# Mutations in a minibinder against acetyltransferase YpeA

Target, acetyltransferase YpeA: MERFFRQFDEVSFCEWQDAKCLRGVLIQKTTTAYLAFDVAGEIVGAVLGGMLGSRGTINHLAVSPRYRSQGVGQRLVEAASSDMKRVGVLRMFLFVDDANLAGKRFWTAQGFCEPHGERTFERDL

Starting minibinder: PIYILEIVIYREDDGLKFELVPNELPEDPEEREKLFKAIYKQLIENGFDPDDALEIAIKVFKKLN

All structures and outcomes described here came from computational prediction, and none was measured.

## Trial 1: Glu6Lys

Next to the starting design, the Glu6Lys variant was predicted to bind better. Glu6, on the binder's first strand, had rested against target Tyr34 with its negative charge close to target Asp83. Lysine kept the aromatic contact and replaced the likely repulsion with a salt bridge. The variant became the baseline.

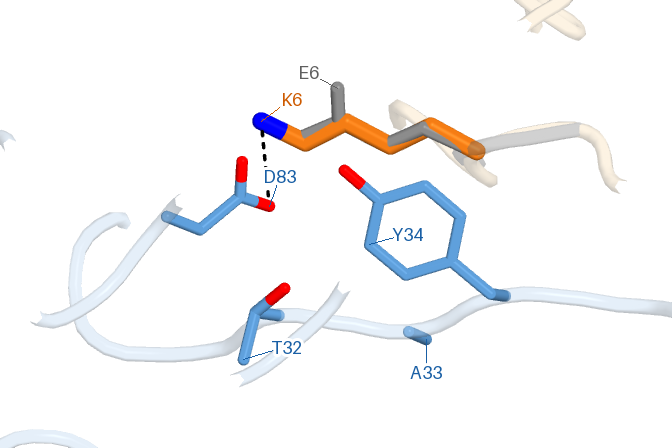
Glu6Lys beside target Tyr34 and Asp83, with the old side chain gray, the new one orange and target residues blue. Here and below, any dashes link polar atoms that lie close in one sampled model; a bond that most other predictions lack is treated as absent in the text.

## Trial 2: Ile4Val and Gln42Ser

With Ile4Val and Gln42Ser, the modelled association deteriorated. On the first strand, Ile4 had lain against target Tyr34, Ala36, Arg75 and Leu76, and the shorter valine no longer reached Ala36. On the binder's first helix, Ser42 kept a hydrogen bond to the target's Gly41 backbone but gave up Phe37 and Ile43. Either loss of packing could have been responsible, and both mutations were dropped.

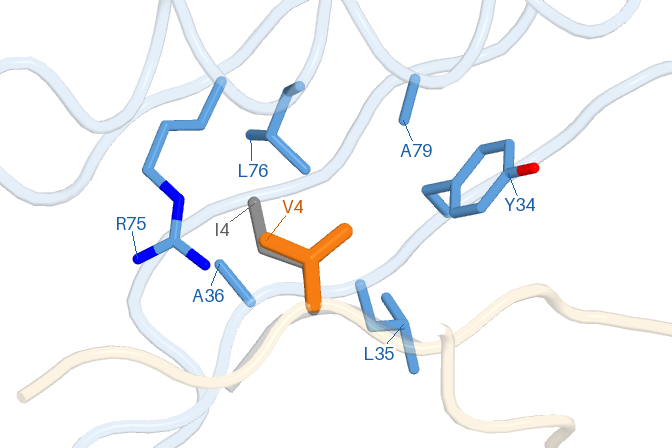
Ile4Val among target Tyr34, Ala36, Arg75 and Leu76.

## Trial 3: Pro1Trp and Ile4Asp

The computed effect of Pro1Trp with Ile4Asp was strongly unfavorable, and the binder could not be placed reliably. The terminal Pro1 had contacted target Val39. Aspartate at position 4 would put a charge into a largely nonpolar site, a plausible cause, although the bulky tryptophan may have contributed. The baseline stood.

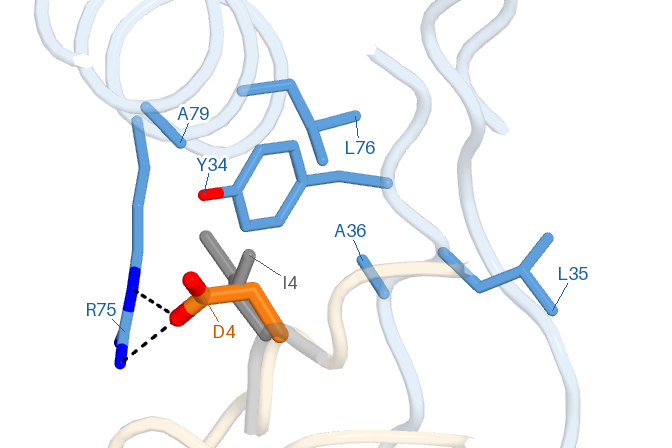
Ile4Asp with target Tyr34, Ala36, Arg75 and Leu76.

## Trial 4: Tyr3Phe, Ile4Val, Leu5Phe and Lys6Arg

The variant carrying Tyr3Phe, Ile4Val, Leu5Phe and Lys6Arg showed reduced predicted binding. On the first strand, Phe3 and Phe5 preserved the backbone hydrogen bonds to target Phe37 and Leu35, respectively. Val4 again lost target Ala36, while Arg6 retained the Asp83 salt bridge but came near the like charge of target Arg86. Either could have weakened the interface, and the set was discarded.

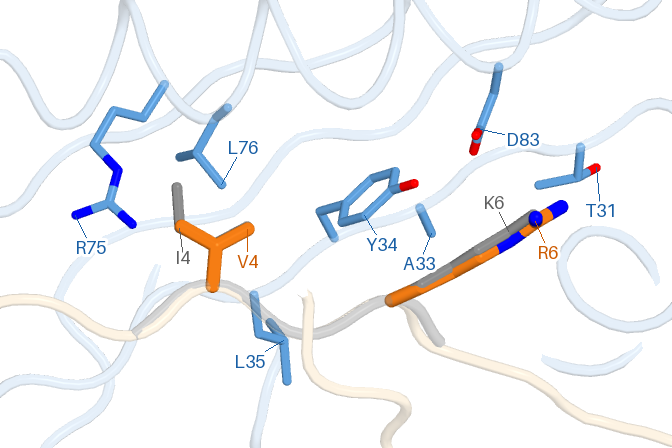
Ile4Val and Lys6Arg near target Tyr34, Arg75, Leu76 and Asp83.

## Trial 5: Leu5Tyr and Arg11Lys

With Leu5Tyr and Arg11Lys, predicted binding came out far weaker than for the baseline. Both sit on the first strand, where Leu5 had contacted target Phe37 and Arg11 target Ile27. Tyrosine may have been too large or polar beside Phe37, but no dependable complex emerged to separate the effects. Neither was kept.

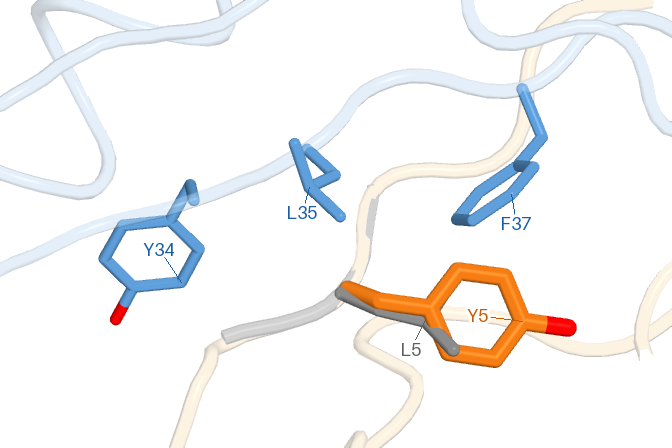
Leu5Tyr beside target Tyr34, Leu35 and Phe37.

## Trial 6: Pro1Gly and Ile2Val

Next to the baseline, the Pro1Gly and Ile2Val variant was predicted to bind worse. In the binder's terminal loop, glycine exchanged proline's packing against target Val39 for a backbone hydrogen bond. Val2 retained target Ala36, Tyr67, Val72 and Arg75 but lost Phe37 and Asp38. Reduced packing or a more flexible terminus might explain the result, and the pair was rejected.

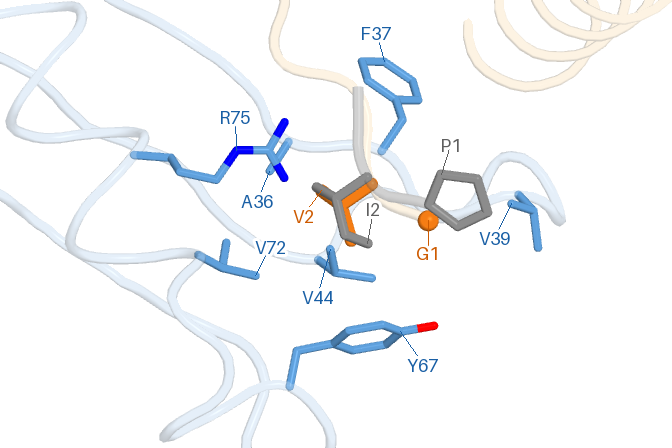
Pro1Gly and Ile2Val with target Ala36, Phe37, Val39, Tyr67, Val72 and Arg75.

## Trial 7: Pro1Ser and Leu16Glu

With Pro1Ser and Leu16Glu, the modelled association improved. Ser1 only grazed the target around Val39, and Glu16, on the binder's second strand, contacted target Ile27 as leucine had. These contacts did not explain the gain, although glutamate brought a negative charge into the neighborhood of target Arg23. Both mutations entered the baseline.

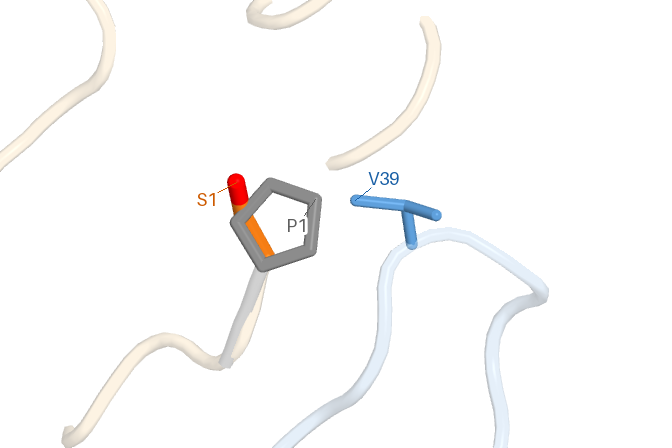
Pro1Ser next to target Val39.

## Trial 8: Phe18Val and Glu31Phe

The computed effect of Phe18Val with Glu31Phe was strongly unfavorable. Phe18, on the second strand, had brushed target Met1, whereas valine made no lasting contact. Binder Asn46 also lost its hydrogen bond to the Met1 backbone. On the first helix, Phe31 pressed against target Val39 more fully than glutamate had. Removing the ring at position 18 may have unsettled the binder around Met1, and neither mutation was retained.

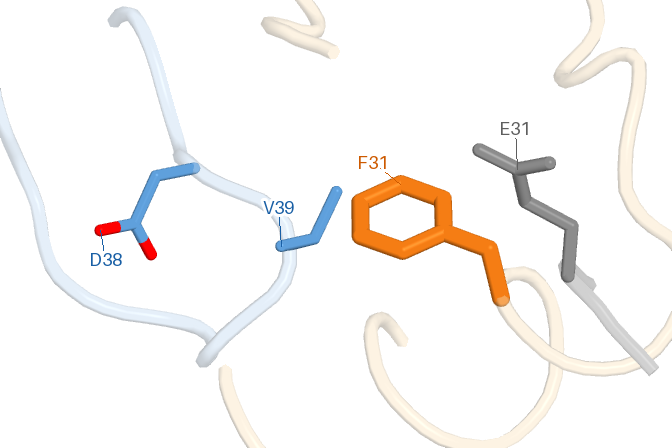
Glu31Phe beside target Asp38 and Val39.

## Trial 9: Ser1Trp, Leu5Thr, Lys6Leu and Lys34Phe

The variant with Ser1Trp, Leu5Thr, Lys6Leu and Lys34Phe showed greatly reduced predicted binding and had no reliable placement. Ser1 and the helical Lys34 had been only marginal neighbors of target Val39. Leucine at position 6 could not form the salt bridge to target Asp83, and threonine at position 5 offered less nonpolar surface to target Phe37. These were plausible but unseparated causes, and the baseline remained.

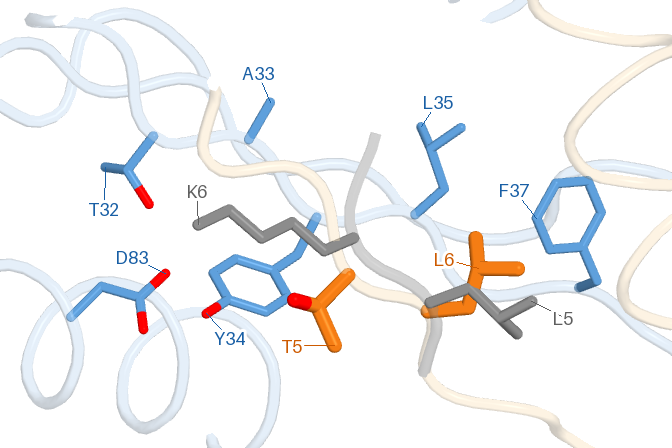
Leu5Thr and Lys6Leu with target Tyr34, Leu35, Phe37 and Asp83.

## Trial 10: Ile2Met and Lys6Val

With Ile2Met and Lys6Val, predicted binding came out far weaker, again without a trustworthy complex. Ile2 had nestled against target Asp38, Tyr67 and Val72, where an unbranched methionine might fit differently. Valine removed the charge facing target Asp83, consistent with a need for that pairing, though its effect was not isolated. Both were dropped.

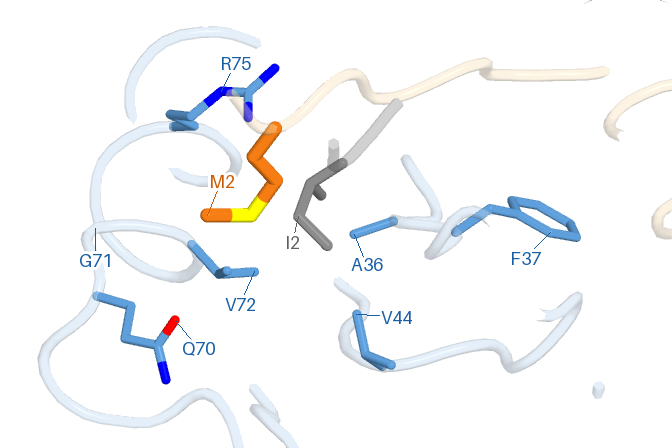
Ile2Met, with the variant laid onto the earlier design's pose, near target Ala36, Phe37, Val72 and Arg75.

## Trial 11: Leu5Met and Asn23Leu

Next to the baseline, the Leu5Met and Asn23Leu variant was predicted to bind better. Met5 preserved the backbone bond to target Leu35 and the contact with Phe37, which binder Leu20 now also reached, although binder Gln42 lost it. In a binder loop, Asn23 had skimmed target Tyr34 and Ala79, whereas leucine settled against the Tyr34 ring. Added nonpolar contact probably helped, and both were carried forward.

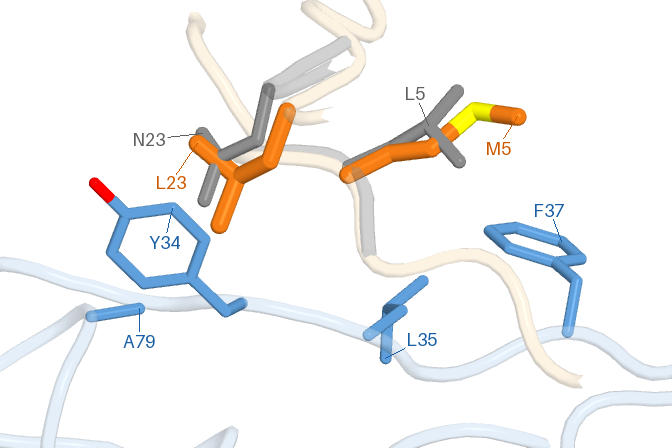
Leu5Met and Asn23Leu with target Tyr34, Leu35, Phe37 and Ala79.

## Trial 12: Tyr3Leu, Ile7Thr and Leu23Phe

With Tyr3Leu, Ile7Thr and Leu23Phe, the modelled association deteriorated sharply, leaving the binder's position uncertain. Tyr3 and Ile7 had paired through their backbones with target Phe37 and Ala33, and Leu23 had covered target Tyr34. Threonine would bring a hydroxyl to the nonpolar surface of target Ala33 and Leu35, but the other mutations could equally have mattered. None was kept.

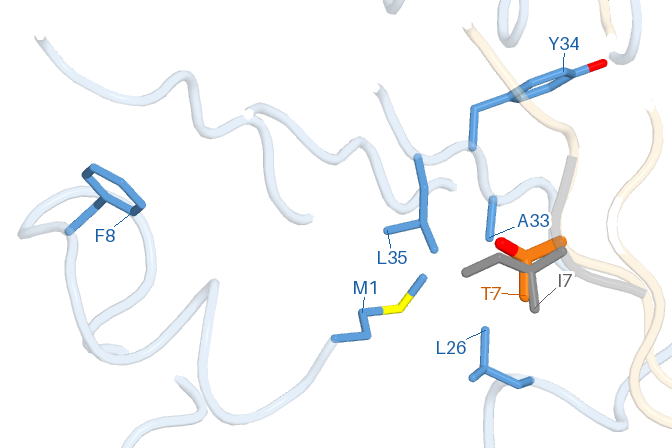
Ile7Thr among target Met1, Phe8, Leu26, Ala33 and Leu35.

## Trial 13: Glu16Gln

The computed effect of Glu16Gln was unfavorable. In the baseline, Glu16 by now formed a salt bridge with target Arg23. Glutamine, similar in size but neutral, kept the contact with target Ile27 and lost the bridge. This single mutation pointed to the value of the charge, and glutamate stayed.

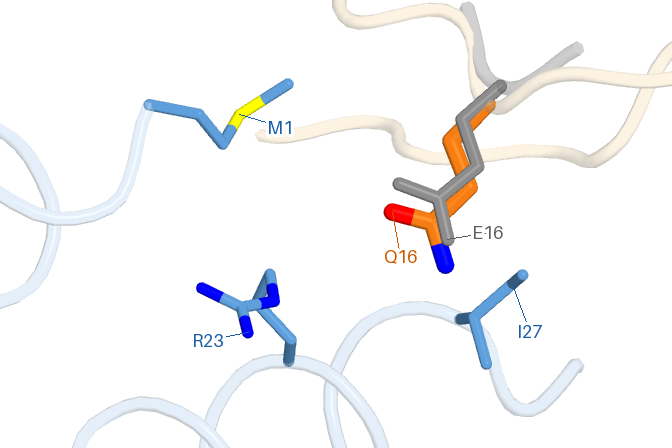
Glu16Gln near target Arg23 and Ile27.

## Trial 14: Ile7Leu, Ala38Gly and Gln42Ser

The variant with Ile7Leu, Ala38Gly and Gln42Ser showed improved predicted binding. Leu7 kept its pairing with target Ala33 and shifted its side-chain contact from Leu35 to Leu26. On the first helix, Gly38 largely relinquished target Ala40, and Ser42 hydrogen-bonded to the target's Gly41 backbone where glutamine had bonded to Gln7. Binder Ile39 gained target Phe37, so smaller side chains may have let the helix settle. All three entered the baseline, including Gln42Ser, which had fared differently alongside Ile4Val.

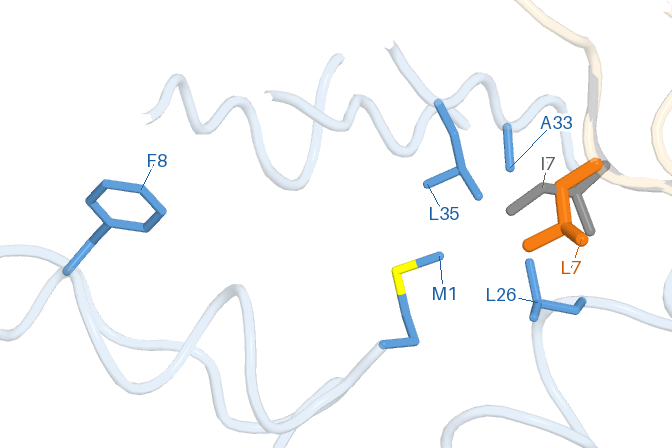
Ile7Leu among target Met1, Phe8, Leu26, Ala33 and Leu35.

## Trial 15: Asn46Gln

With Asn46Gln, predicted binding came out about equal to the baseline. Asn46, on the first helix, had lightly touched target Met1, Arg3 and Ile43. The longer glutamine hydrogen-bonded to the Met1 backbone and lay against Ile43. These contacts brought no evident gain, and the mutation was not adopted here.

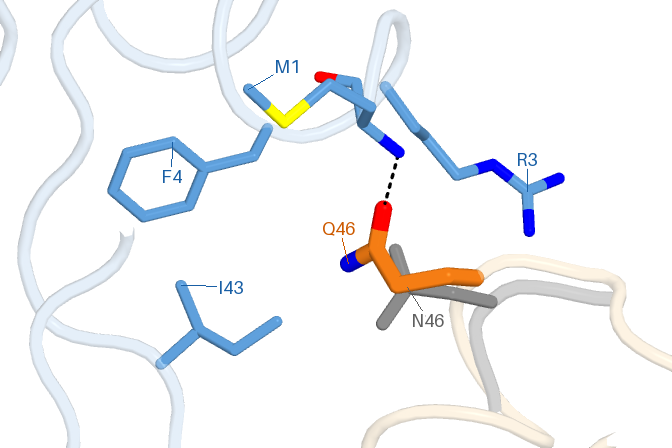
Asn46Gln with target Met1, Arg3, Phe4 and Ile43.

## Trial 16: Ile9Met, Glu27Lys, Lys34Ile and Asn46Gln

Next to the baseline, the variant with Ile9Met, Glu27Lys, Lys34Ile and Asn46Gln was predicted to bind better. On the first strand, Met9 retained target Leu26 and Ile27 and extended to Arg23. Loop position 27 made no stable contact either way, and Ile34 loosened the contact with target Ala40. Gln46 now hydrogen-bonded to target Gln7 and the backbones of Met1 and Phe4. Since Asn46Gln alone had been neutral, the gain presumably required at least one of the others. All four were retained.

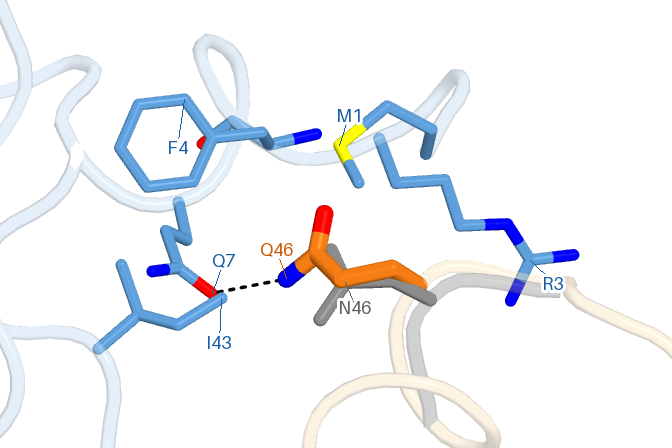
Asn46Gln with target Met1, Phe4, Gln7 and Ile43.

## Trial 17: Phe18Trp

With Phe18Trp, the modelled association held. Phe18 now rested on target Met1, and the larger indole reached Leu26 as well. The site appeared to tolerate a bigger ring without rewarding it, so phenylalanine remained.

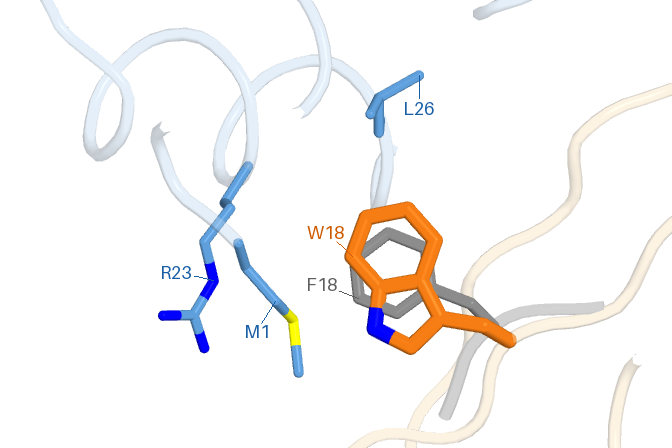
Phe18Trp near target Met1, Arg23 and Leu26.

## Trial 18: Ser1Met, Ile2Trp, Phe18Glu and Phe48Trp

The computed effect of Ser1Met, Ile2Trp, Phe18Glu and Phe48Trp was unfavorable. The binder's new Met1 gained packing and a backbone bond with target Val39. Trp2 lay against target Gly71, Val72 and Arg75 but lost Phe37, Asp38, Tyr67 and the hydrogen bond to Arg75, while binder Glu24 lost its salt bridge to that arginine. Glu18 traded target Met1 for a salt bridge with Arg23, and Trp48, in a loop, scarcely reached that methionine. The losses apparently outweighed the gains, and the set was rejected.

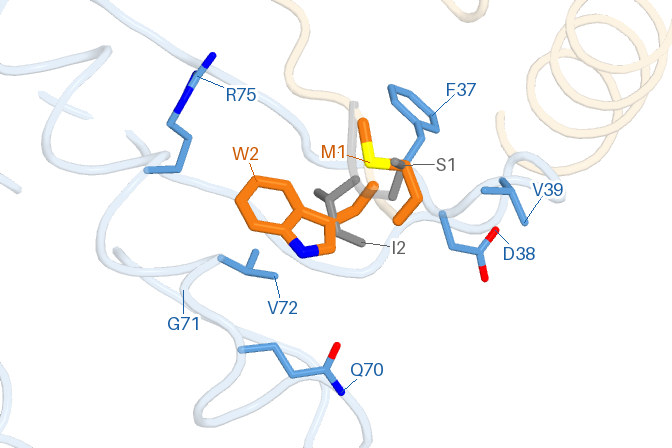
Ser1Met and Ile2Trp with target Phe37, Val39, Gly71, Val72 and Arg75.

## The final design and the target's preferences

The best design came from trial 16. It had a confidently modelled interface and was predicted to bind far better than the starting minibinder.

Final sequence: SIYIMKLVMYREDDGEKFELVPLELPKDPEEREILFKGIYKSLIEQGFDPDDALEIAIKVFKKLN

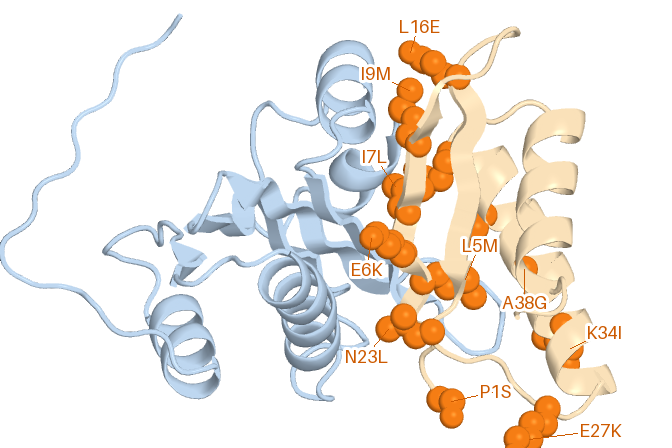
The final complex, with the target pale blue, the binder pale orange and side chains that differ from the start as orange spheres.

The predictions favored a binder strand that paired, through positions 3, 5 and 7, with the backbones of target Phe37, Leu35 and Ala33. Nonpolar side chains accompanied this pairing: isoleucine at 2 against target Tyr67 and Val72, isoleucine at 4 reaching Ala36 and Leu76, methionine at 5 on Phe37, leucine at 7 and methionine at 9 by Leu26, and leucine at 23 on Tyr34. Either phenylalanine or tryptophan served at 18, over target Met1. On the helix, the best design placed Ile39 against target Phe37, small residues at 38 and 42, and a hydrogen-bonding glutamine at 46.

The clearest preferences, each supported by a single mutation, were for lysine at 6 opposite target Asp83 and glutamate at 16 opposite target Arg23. The predictions argued against removing these charges. More tentatively, because the mutations came in groups, they also disfavored replacing Ile2 or Ile4, placing polar side chains at 5 or 7, removing the ring at 18 and adding tryptophan at the binder's N-terminus.